User: What surface of the Deinococcus 30S ribosomal protein S6 does this antibody Fv cover?

Target: MNQYDLNLILNPNLSAEQLQTEREYIETAVKNAGAEITNLDDVGNRRLAYAVGKDREGYYLMYTIRAGGNPERDIATSLRLRDNVRRILVVRDRPEQRTKKA

Starting design: VH: EVQLQQSGTVLARPGASVKMSCKASGYTFRFYAIHWVKQRPGQGLEWIGTIDDFMGIISYNQKFKGKAKLTAVTSASTAYMEVSSLTNEDSAVYYCTRLIDGGDDDTDYWGQGTSVTVSS VL: DVLMTQTPLSLPVSLGDQASISCRSSQSLLHDDGNTYLEWYLQKPGQSPKLLIYKVSNRASGVPDRFSGSGSGTDFTLKISRVEAEDLGVYYCFQDGDDLTFGGGTKLEIK

Co-folded model of the target and the binder:
């Protein structure tokens, strides 16, 4: 079983009900990819260090997930279907490997 | 308590490179971008670039592309900047900072600065 | 890209005076999201810069209410209602757009 970070930036202007809808979709997408959520950091709205479309703010969610396979592509493909999910990063939690992408 | 601790003073020769560090503590490093700022003696502030570890994105002031290189080691909560091909114009204090971004704190945090002196 | 011009370059004051510092940008700082990401910083002698005001008029945590910011578009003002000794230093305006730009600074000093 490998651990992955699933870092998401969502539409900053979601109501509580809309946010819950997206969180439920994300949880389902992770489960359908054969993965398990082990932690969620609901970080909230942040000003972006770079533009995301016309937004200078975004709603940040960070999930920690575990999987026996390689869930990255399946999760990303599923979450791209959501207009409210603006950016997706799925990376395996390997400290040496993370510095290569940052 | 949020802190950004920078590496010590550097004396360097023209043409060399220097790599300086910025170690964060008191918060979750990957949730906040780190910006780098240059200040020559007796002069103002100049943005060099930004590293956003959350999405793995690095942005540079065009003036510093090829001069500065930003990296980070998330597991060590540390950002790095390397300045290459040093000249007298690179003698400055270099700050790392976590600018205000709408998080828990309605404020910013700055490192104490790294002084680089390039002597001929 | 975006030039930030501060006036005056030096502002001598007596303690207790009102002080006013101006910042002008070469283009509007109003973003498509309706926000203006204009900030003010103070750098005291021998110290790192520190945020005073963000989004034009919001005081950062711990900043006294004698500091106020105002303005829109290309013209912005930082006002100090009663200058204290701890307010002395160099003030910078700052914009966070496509690039990040500081003004040239205004030195607040005792007459």
């Amino acid at each position: 079983m490998n651990q992955y970070d699933l870092n998401l930036i969502l539409n900053p202007n979601l109501s509580a009900e809309q946010l819950q809808t997206e969180r439920e979709y994300i949880e389902t997408a992770v489960k359908n990819a054969g993965a398990e959520i082990t932690n969620l950091d609901d970080v909230g709205n942040r000003r972006l260090a770079y533009a995301v479309g016309k937004d200078r703010e975004g709603y940040y969610l960070m999930y920690t997930i575990r999987a026996g396979g390689n869930p990255e592509r399946d999760i990303a493909t599923s979450l791209r279907l959501r207009d409210n999910v603006r950016r997706i990063l799925v990376v395996r939690d390997r400290p040496e490997q993370r510095t290569k992408k940052a | 308590e949020v802190q950004l601790q920078q590496s010590g003073t550097v004396l360097a020769r023209p043409g060399a490179s220097v790599k300086m560090s910025c170690k964060a503590s008191g918060y979750t490093f990957r949730f906040y971008a780190i910006h780098w700022v240059k200040q020559r003696p007796g002069q103002g502030l100049e943005w060099i670039g930004t590293i956003d570890d959350f999405m793995g994105i690095i942005s540079y002031n065009q003036k510093f592309k090829g001069k500065a290189k930003l990296t980070a080691v998330t597991s060590a909560s540390t950002a790095y900047m390397e300045v290459s091909s040093l000249t007298n114009e690179d003698s400055a204090v270099y700050y790392c900072t976590r600018l205000i971004d709408g998080g828990d704190d309605d404020t910013d945090y700055w490192g104490q600065g790294t002084s680089v002196t390039v002597s001929s | 890209d975006v030039l930030m011009t501060q006036t005056p370059l030096s502002l001598p004051v007596s303690l207790g005076d009102q002080a006013s510092i101006s910042c002008r940008s070469s283009q509007s700082l109003l973003h498509d999201d309706g926000n203006t990401y204009l900030e003010w910083y103070l750098q005291k002698p021998g110290q790192s810069p520190k945020l005073l005001i963000y989004k034009v008029s919001n005081r950062a945590s711990g900043v006294p209410d004698r500091f106020s910011g105002s303005g829109s578009g290309t013209d912005f003002t930082l006002k100090i209602s009663r200058v204290e000794a701890e307010d002395l230093g160099v003030y910078y305006c700052f914009q966070d757009g496509d690039d990040l730009t500081f003004g040239g600074g205004t030195k607040l000093e005792i007459k």

Advisor: It covers a set of strands bearing N7, I9, V43, Y60, M62 and L89, plus a neighboring stretch rich in charged residues, from R46 to E57. All structures and binding effects here are computed by a model rather than measured. H: and L: mark the binder's heavy and light chains, target residues have no prefix, and numbering is sequential along each chain.

User: What does H:F54N/H:G103Y do? H:F54 lies against N7 and Y60, with a backbone hydrogen bond to N7, while H:G103 grazes R46.

Advisor: It brings a large predicted loss, so the start remains the working design. The model cannot place the binder reliably. Asparagine may poorly replace the ring, or tyrosine may crowd CDR-H3.

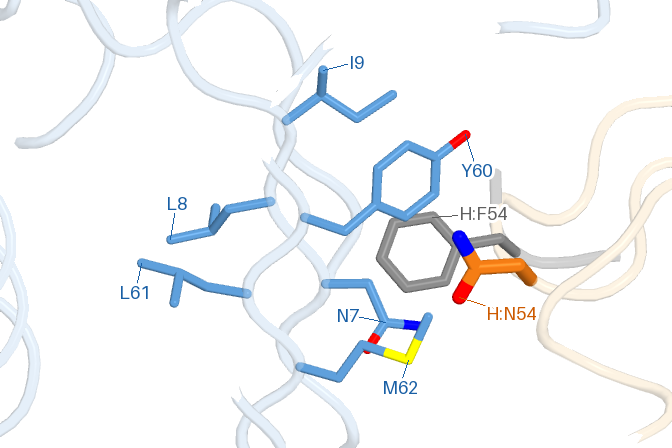
H:F54N near N7, Y60 and M62, with the old side chain gray, the new one orange and target residues blue. In every panel, a dashed line is a polar contact in that particular model; the text follows the consensus of the predictions, so the two can differ.

User: How about H:G102P/L:H31N? The glycine just brushes N45 and R46, and the histidine R56.

Advisor: This is a predicted gain and becomes the working design. Proline rests against N45, R46, R47 and E57, and L:N31 hydrogen-bonds to the K54 backbone. A stiffer CDR-H3, the new bond or both could be responsible.

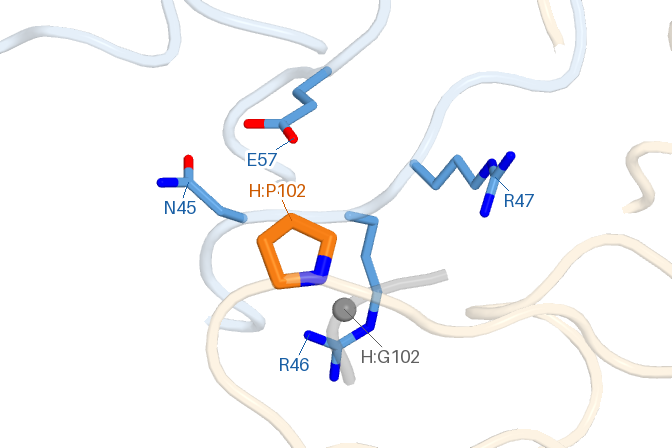
H:G102P beside N45, R46, R47 and E57.

User: In CDR-H1, H:R30 touches M62, and H:F31 covers D41, V43 and M62. What happens with H:R30D/H:F31L?

Advisor: A loss is predicted, and the edits are dropped. H:D30 forms a salt bridge with the target's R98, but leucine reaches only V43. Reduced coverage of the strands may outweigh the new charge pair.

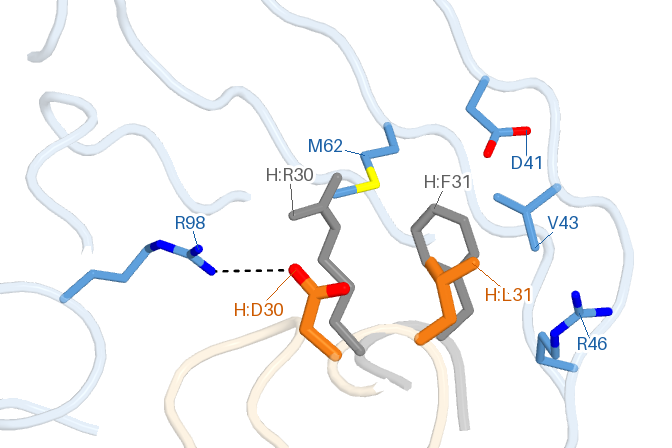
H:R30D/H:F31L with D41, V43, M62 and R98.

User: And H:S59D/L:D33E? The serine skims A49 and Y50, and L:D33 sits near the similarly charged D55.

Advisor: The working design stays, as this pair gives a predicted loss. H:D59 finds no lasting partner, while the longer L:E33 presses against D55. Bringing two acids together plausibly adds repulsion, though the heavy-chain edit may contribute.

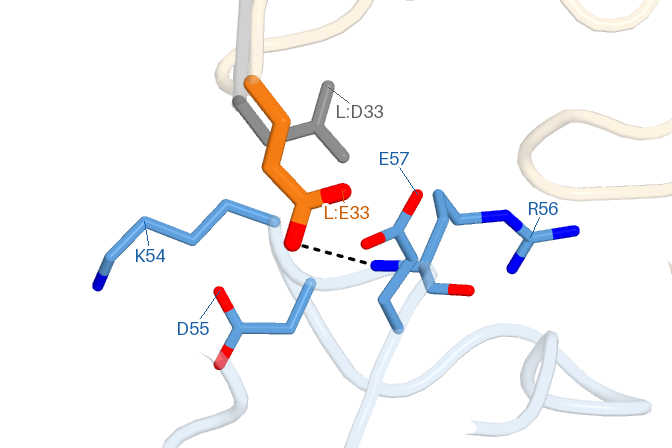
L:D33E near K54, D55, R56 and E57.

User: L:D32 leans on K54, and L:E39 forms a salt bridge with R47. How does L:D32F/L:E39S fare?

Advisor: The predicted loss is large, and neither edit is kept. No dependable complex emerges. Both edits remove an acid facing a basic residue, so lost charge complementarity is a reasonable guess.

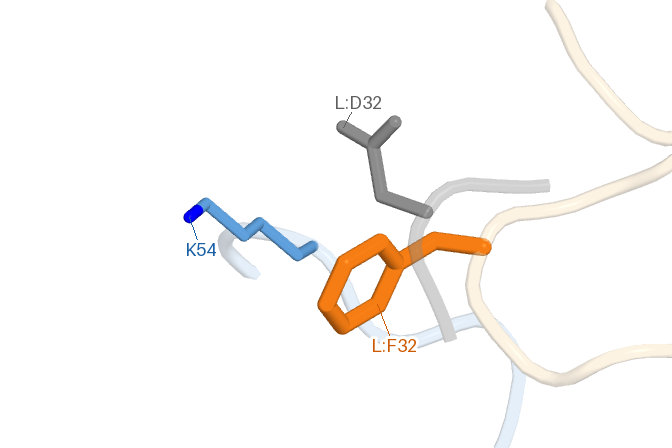
L:D32F next to K54.

User: What about H:Y32F/L:N31D? The tyrosine lies along R46 and hydrogen-bonds to it, and the asparagine bonds to the K54 backbone.

Advisor: It is set aside with a predicted loss. Phenylalanine still touches R46 but has no hydroxyl for bonding, and L:D31 trades the K54 bond for a salt bridge with R56. That bridge apparently fails to repay the two hydrogen bonds.

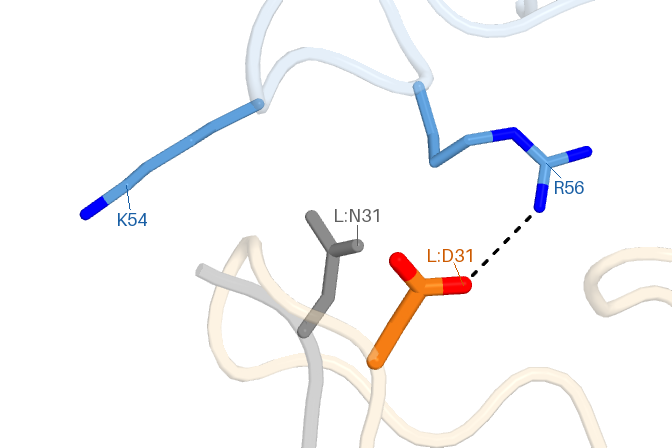
L:N31D with K54 and R56.

User: Suppose we make H:D104E/L:Y37W. H:D104 pairs with R46, and L:Y37 rests against R56 and E57.

Advisor: Predicted binding is about level, so the working design stands. Glutamate preserves the salt bridge, and tryptophan adds contact with R47, but H:P102 slips away from N45, R46 and R47. These shifts may cancel.

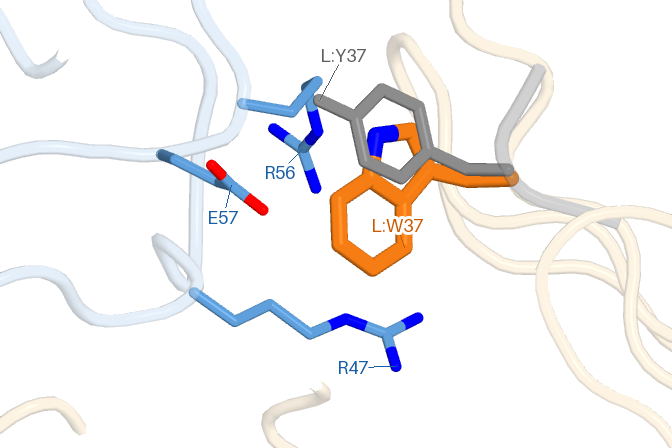
L:Y37W among R47, R56 and E57.

User: What follows from H:F31S/H:F54L? H:F31 covers D41, V43 and M62, while H:F54 meets N7, I9, Y60 and M62.

Advisor: A large predicted loss rules the pair out. The binder has no trustworthy placement. The two rings probably form a shared hydrophobic patch over the strands that smaller side chains cannot fill, although their separate roles are unresolved.

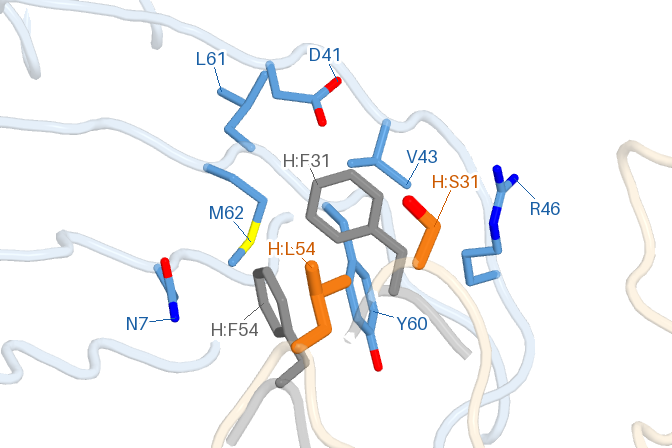
H:F31S/H:F54L with N7, D41, V43, Y60 and M62.

User: How does H:G56R/H:L99W/L:D98K compare? Of these positions, only H:L99 has a steady contact, with R47.

Advisor: The trio earns a predicted gain and enters the working design. H:R56 lies against L89, despite the target's positive R98 nearby, and H:W99 meets R47. L:K98 has no stable partner. Elsewhere, H:D52 gains a hydrogen bond to Y60, and the H:F31 backbone gains one to R46. Added buried surface could explain it, since tryptophan offers arginine a broad face, but no edit is isolated.

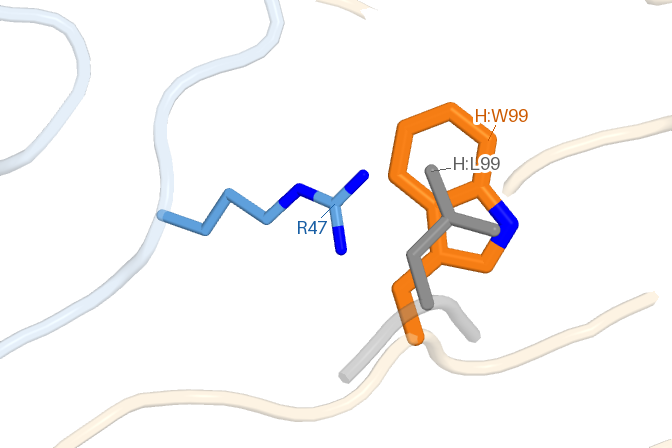
H:L99W beside R47.

User: H:I100 only grazes R47, and L:D32 touches K54. What comes of H:I100G/L:D32E?

Advisor: Another predicted gain, and both edits carry forward. Their own contacts hardly change, so they do not explain it. Elsewhere, salt bridges appear from H:R30 to D5 and H:D101 to R46, and L:N31 recovers its K54 bond, lost with the previous edits. The loops may be settling differently.

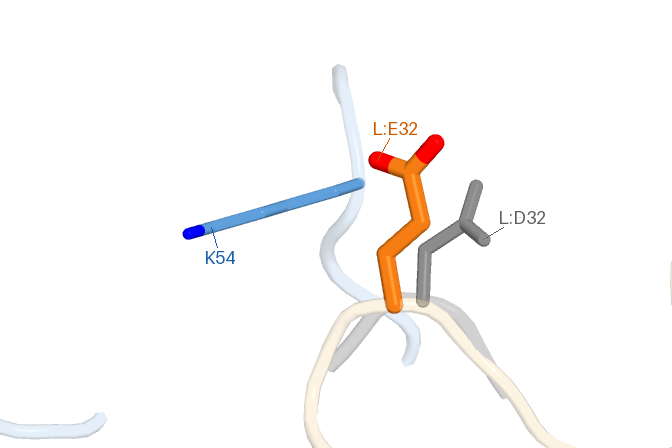
L:D32E alongside K54.

User: Consider H:R30Y/H:F31L. The arginine pairs with D5 and touches M62. The phenylalanine spans D41, V43 and M62, its backbone bonded to R46.

Advisor: This gives a large predicted loss and is discarded. Tyrosine keeps M62 but not D5, leucine again reaches only V43, and H:Y32 loses its bond to R46. Both designs containing H:F31L lose, which casts suspicion on that edit, though each also changes H:R30.

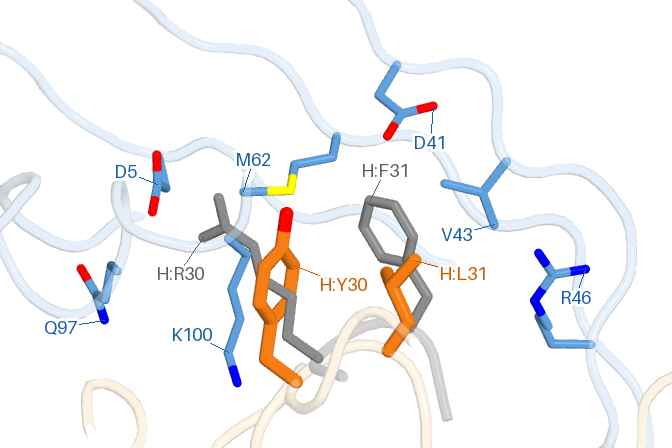
H:R30Y/H:F31L with D5, D41, V43, R46 and M62.

User: What of H:R30V/L:F94Y? H:R30 has those same D5 and M62 contacts, and L:F94 lightly brushes R47.

Advisor: The prediction is essentially unchanged, and so is the working design. Valine retains M62 without the salt bridge, and tyrosine remains at the fringe of R47. The D5 bridge therefore looks dispensable, strengthening the inference that H:F31L drives the earlier losses.

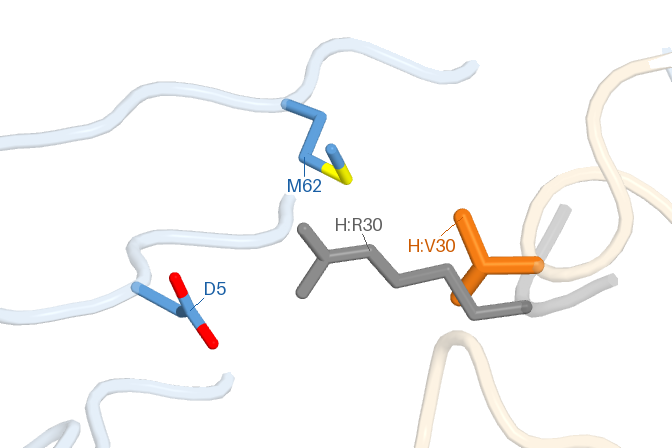
H:R30V near D5 and M62.

User: And H:T107Y/L:D96F? The threonine has no regular target contact. L:D96 makes a salt bridge with R47 and a backbone hydrogen bond to R56.

Advisor: The model predicts a gain, making this the working design. L:F96 lies against R47 and R56 and keeps the backbone bond, while H:Y107 makes no steady contact. H:D106 now pairs with R46, and H:D108 with R47. The ring may suit the flat arginine groups while CDR-H3 supplies the countercharge, but an indirect effect of the tyrosine is also possible.

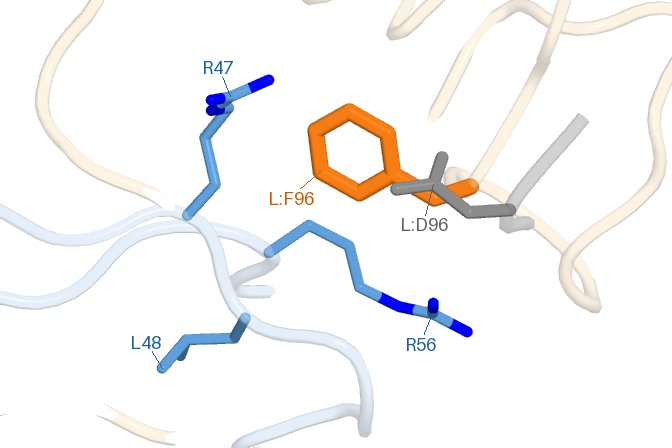
L:D96F with R47, L48 and R56.

User: H:D101 now just skims N45, and L:N31 bonds to the K54 backbone. What does H:D101W/L:N31V do?

Advisor: There is no clear predicted change, so it is not adopted. Tryptophan spreads across N45, R46, R47 and E57, while valine gives up the hydrogen bond. One may offset the other, or both may matter little.

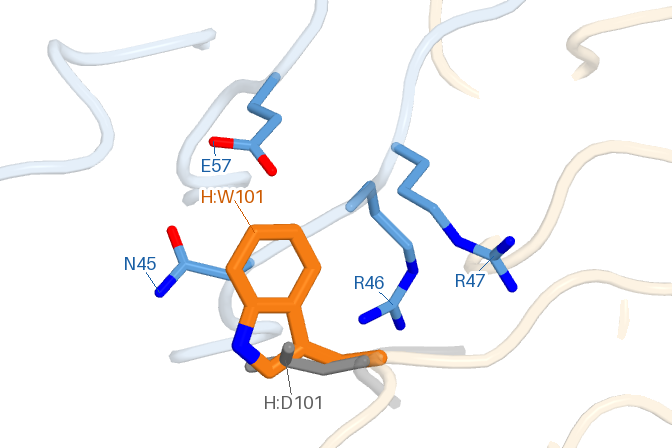
H:D101W against N45, R46, R47 and E57.

User: How about H:Y32S/L:L100Q? The tyrosine contacts and hydrogen-bonds to R46, and the leucine touches A49.

Advisor: It comes out roughly even in the predictions, leaving the working design in place. Serine still bonds to R46, and glutamine bonds to the A49 backbone. Alongside the design with H:Y32F, this hints that the hydroxyl matters more than the ring, though both designs carry a second edit.

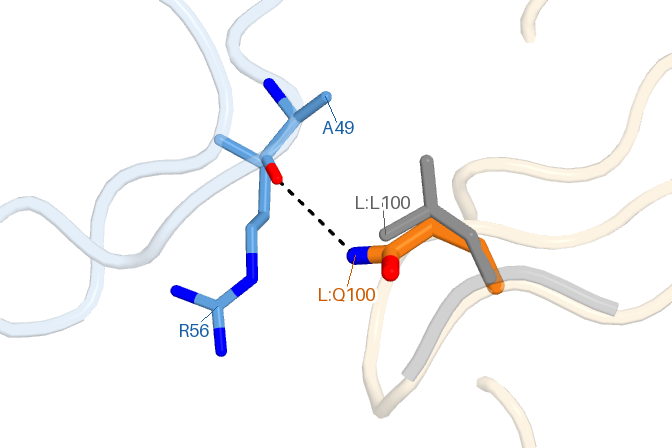
L:L100Q near A49 and R56.

User: In CDR-H2, H:D52 hydrogen-bonds to Y50 and Y60, and H:M55 nestles among N7, I9, R87 and L89. What happens with H:D52I/H:M55S?

Advisor: The pair is rejected with a large predicted loss. The model finds no convincing binding arrangement. Isoleucine's side chain cannot accept hydrogen bonds from the tyrosines, and serine is probably too short and polar to replace methionine. Either could be decisive.

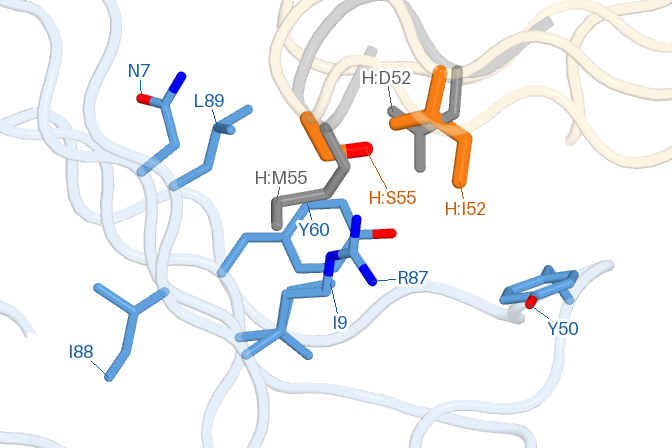
H:D52I/H:M55S with N7, I9, Y50, Y60, R87 and L89.

User: Which design is best overall?

Advisor: The working design carrying H:G56R/H:L99W/H:I100G/H:G102P/H:T107Y and L:H31N/L:D32E/L:D96F/L:D98K. It shows a large predicted gain over the start, and its interface is confidently modelled.

Final design: VH: EVQLQQSGTVLARPGASVKMSCKASGYTFRFYAIHWVKQRPGQGLEWIGTIDDFMRIISYNQKFKGKAKLTAVTSASTAYMEVSSLTNEDSAVYYCTRWGDPGDDDYDYWGQGTSVTVSS VL: DVLMTQTPLSLPVSLGDQASISCRSSQSLLNEDGNTYLEWYLQKPGQSPKLLIYKVSNRASGVPDRFSGSGSGTDFTLKISRVEAEDLGVYYCFQFGKDLTFGGGTKLEIK

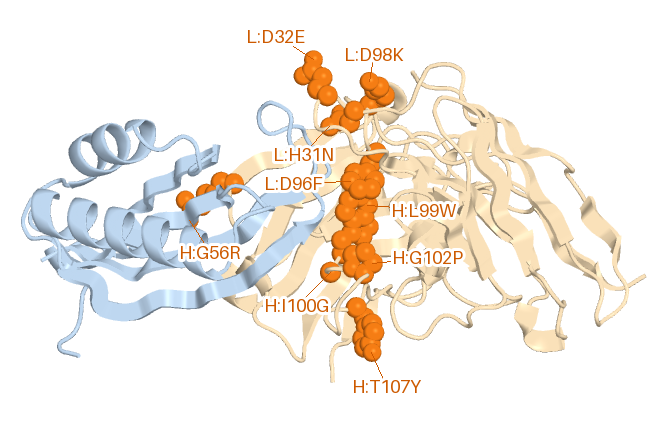
The final complex, with the target pale blue, the binder pale orange and side chains that differ from the start as orange spheres.

User: So what does this target want from a binder?

Advisor: On the strands, the predictions favor large hydrophobic side chains: H:F31 over D41, V43 and M62, H:F54 over N7, Y60 and M62, and H:M55 against I9 and L89. Beside them, H:D52 accepts hydrogen bonds from Y50 and Y60, and H:R56 extends coverage to L89 and V91.

Around R46, R47 and R56, they favor rings backed by acids. H:W99, H:P102, L:F96 and L:Y37 supply contact surface, while H:D106, H:D108 and L:E39 supply countercharge. A hydroxyl at H:32 suits R46, L:N31 and L:E32 meet K54, and L:K55 pairs with E57.

The predictions argue against shrinking the hydrophobic side chains on the strands, removing the acids at H:52, L:32 and L:39, or lengthening the acid facing D55. An extra salt bridge does not guarantee a predicted gain. Because every design combines edits, these preferences at individual positions remain inferences.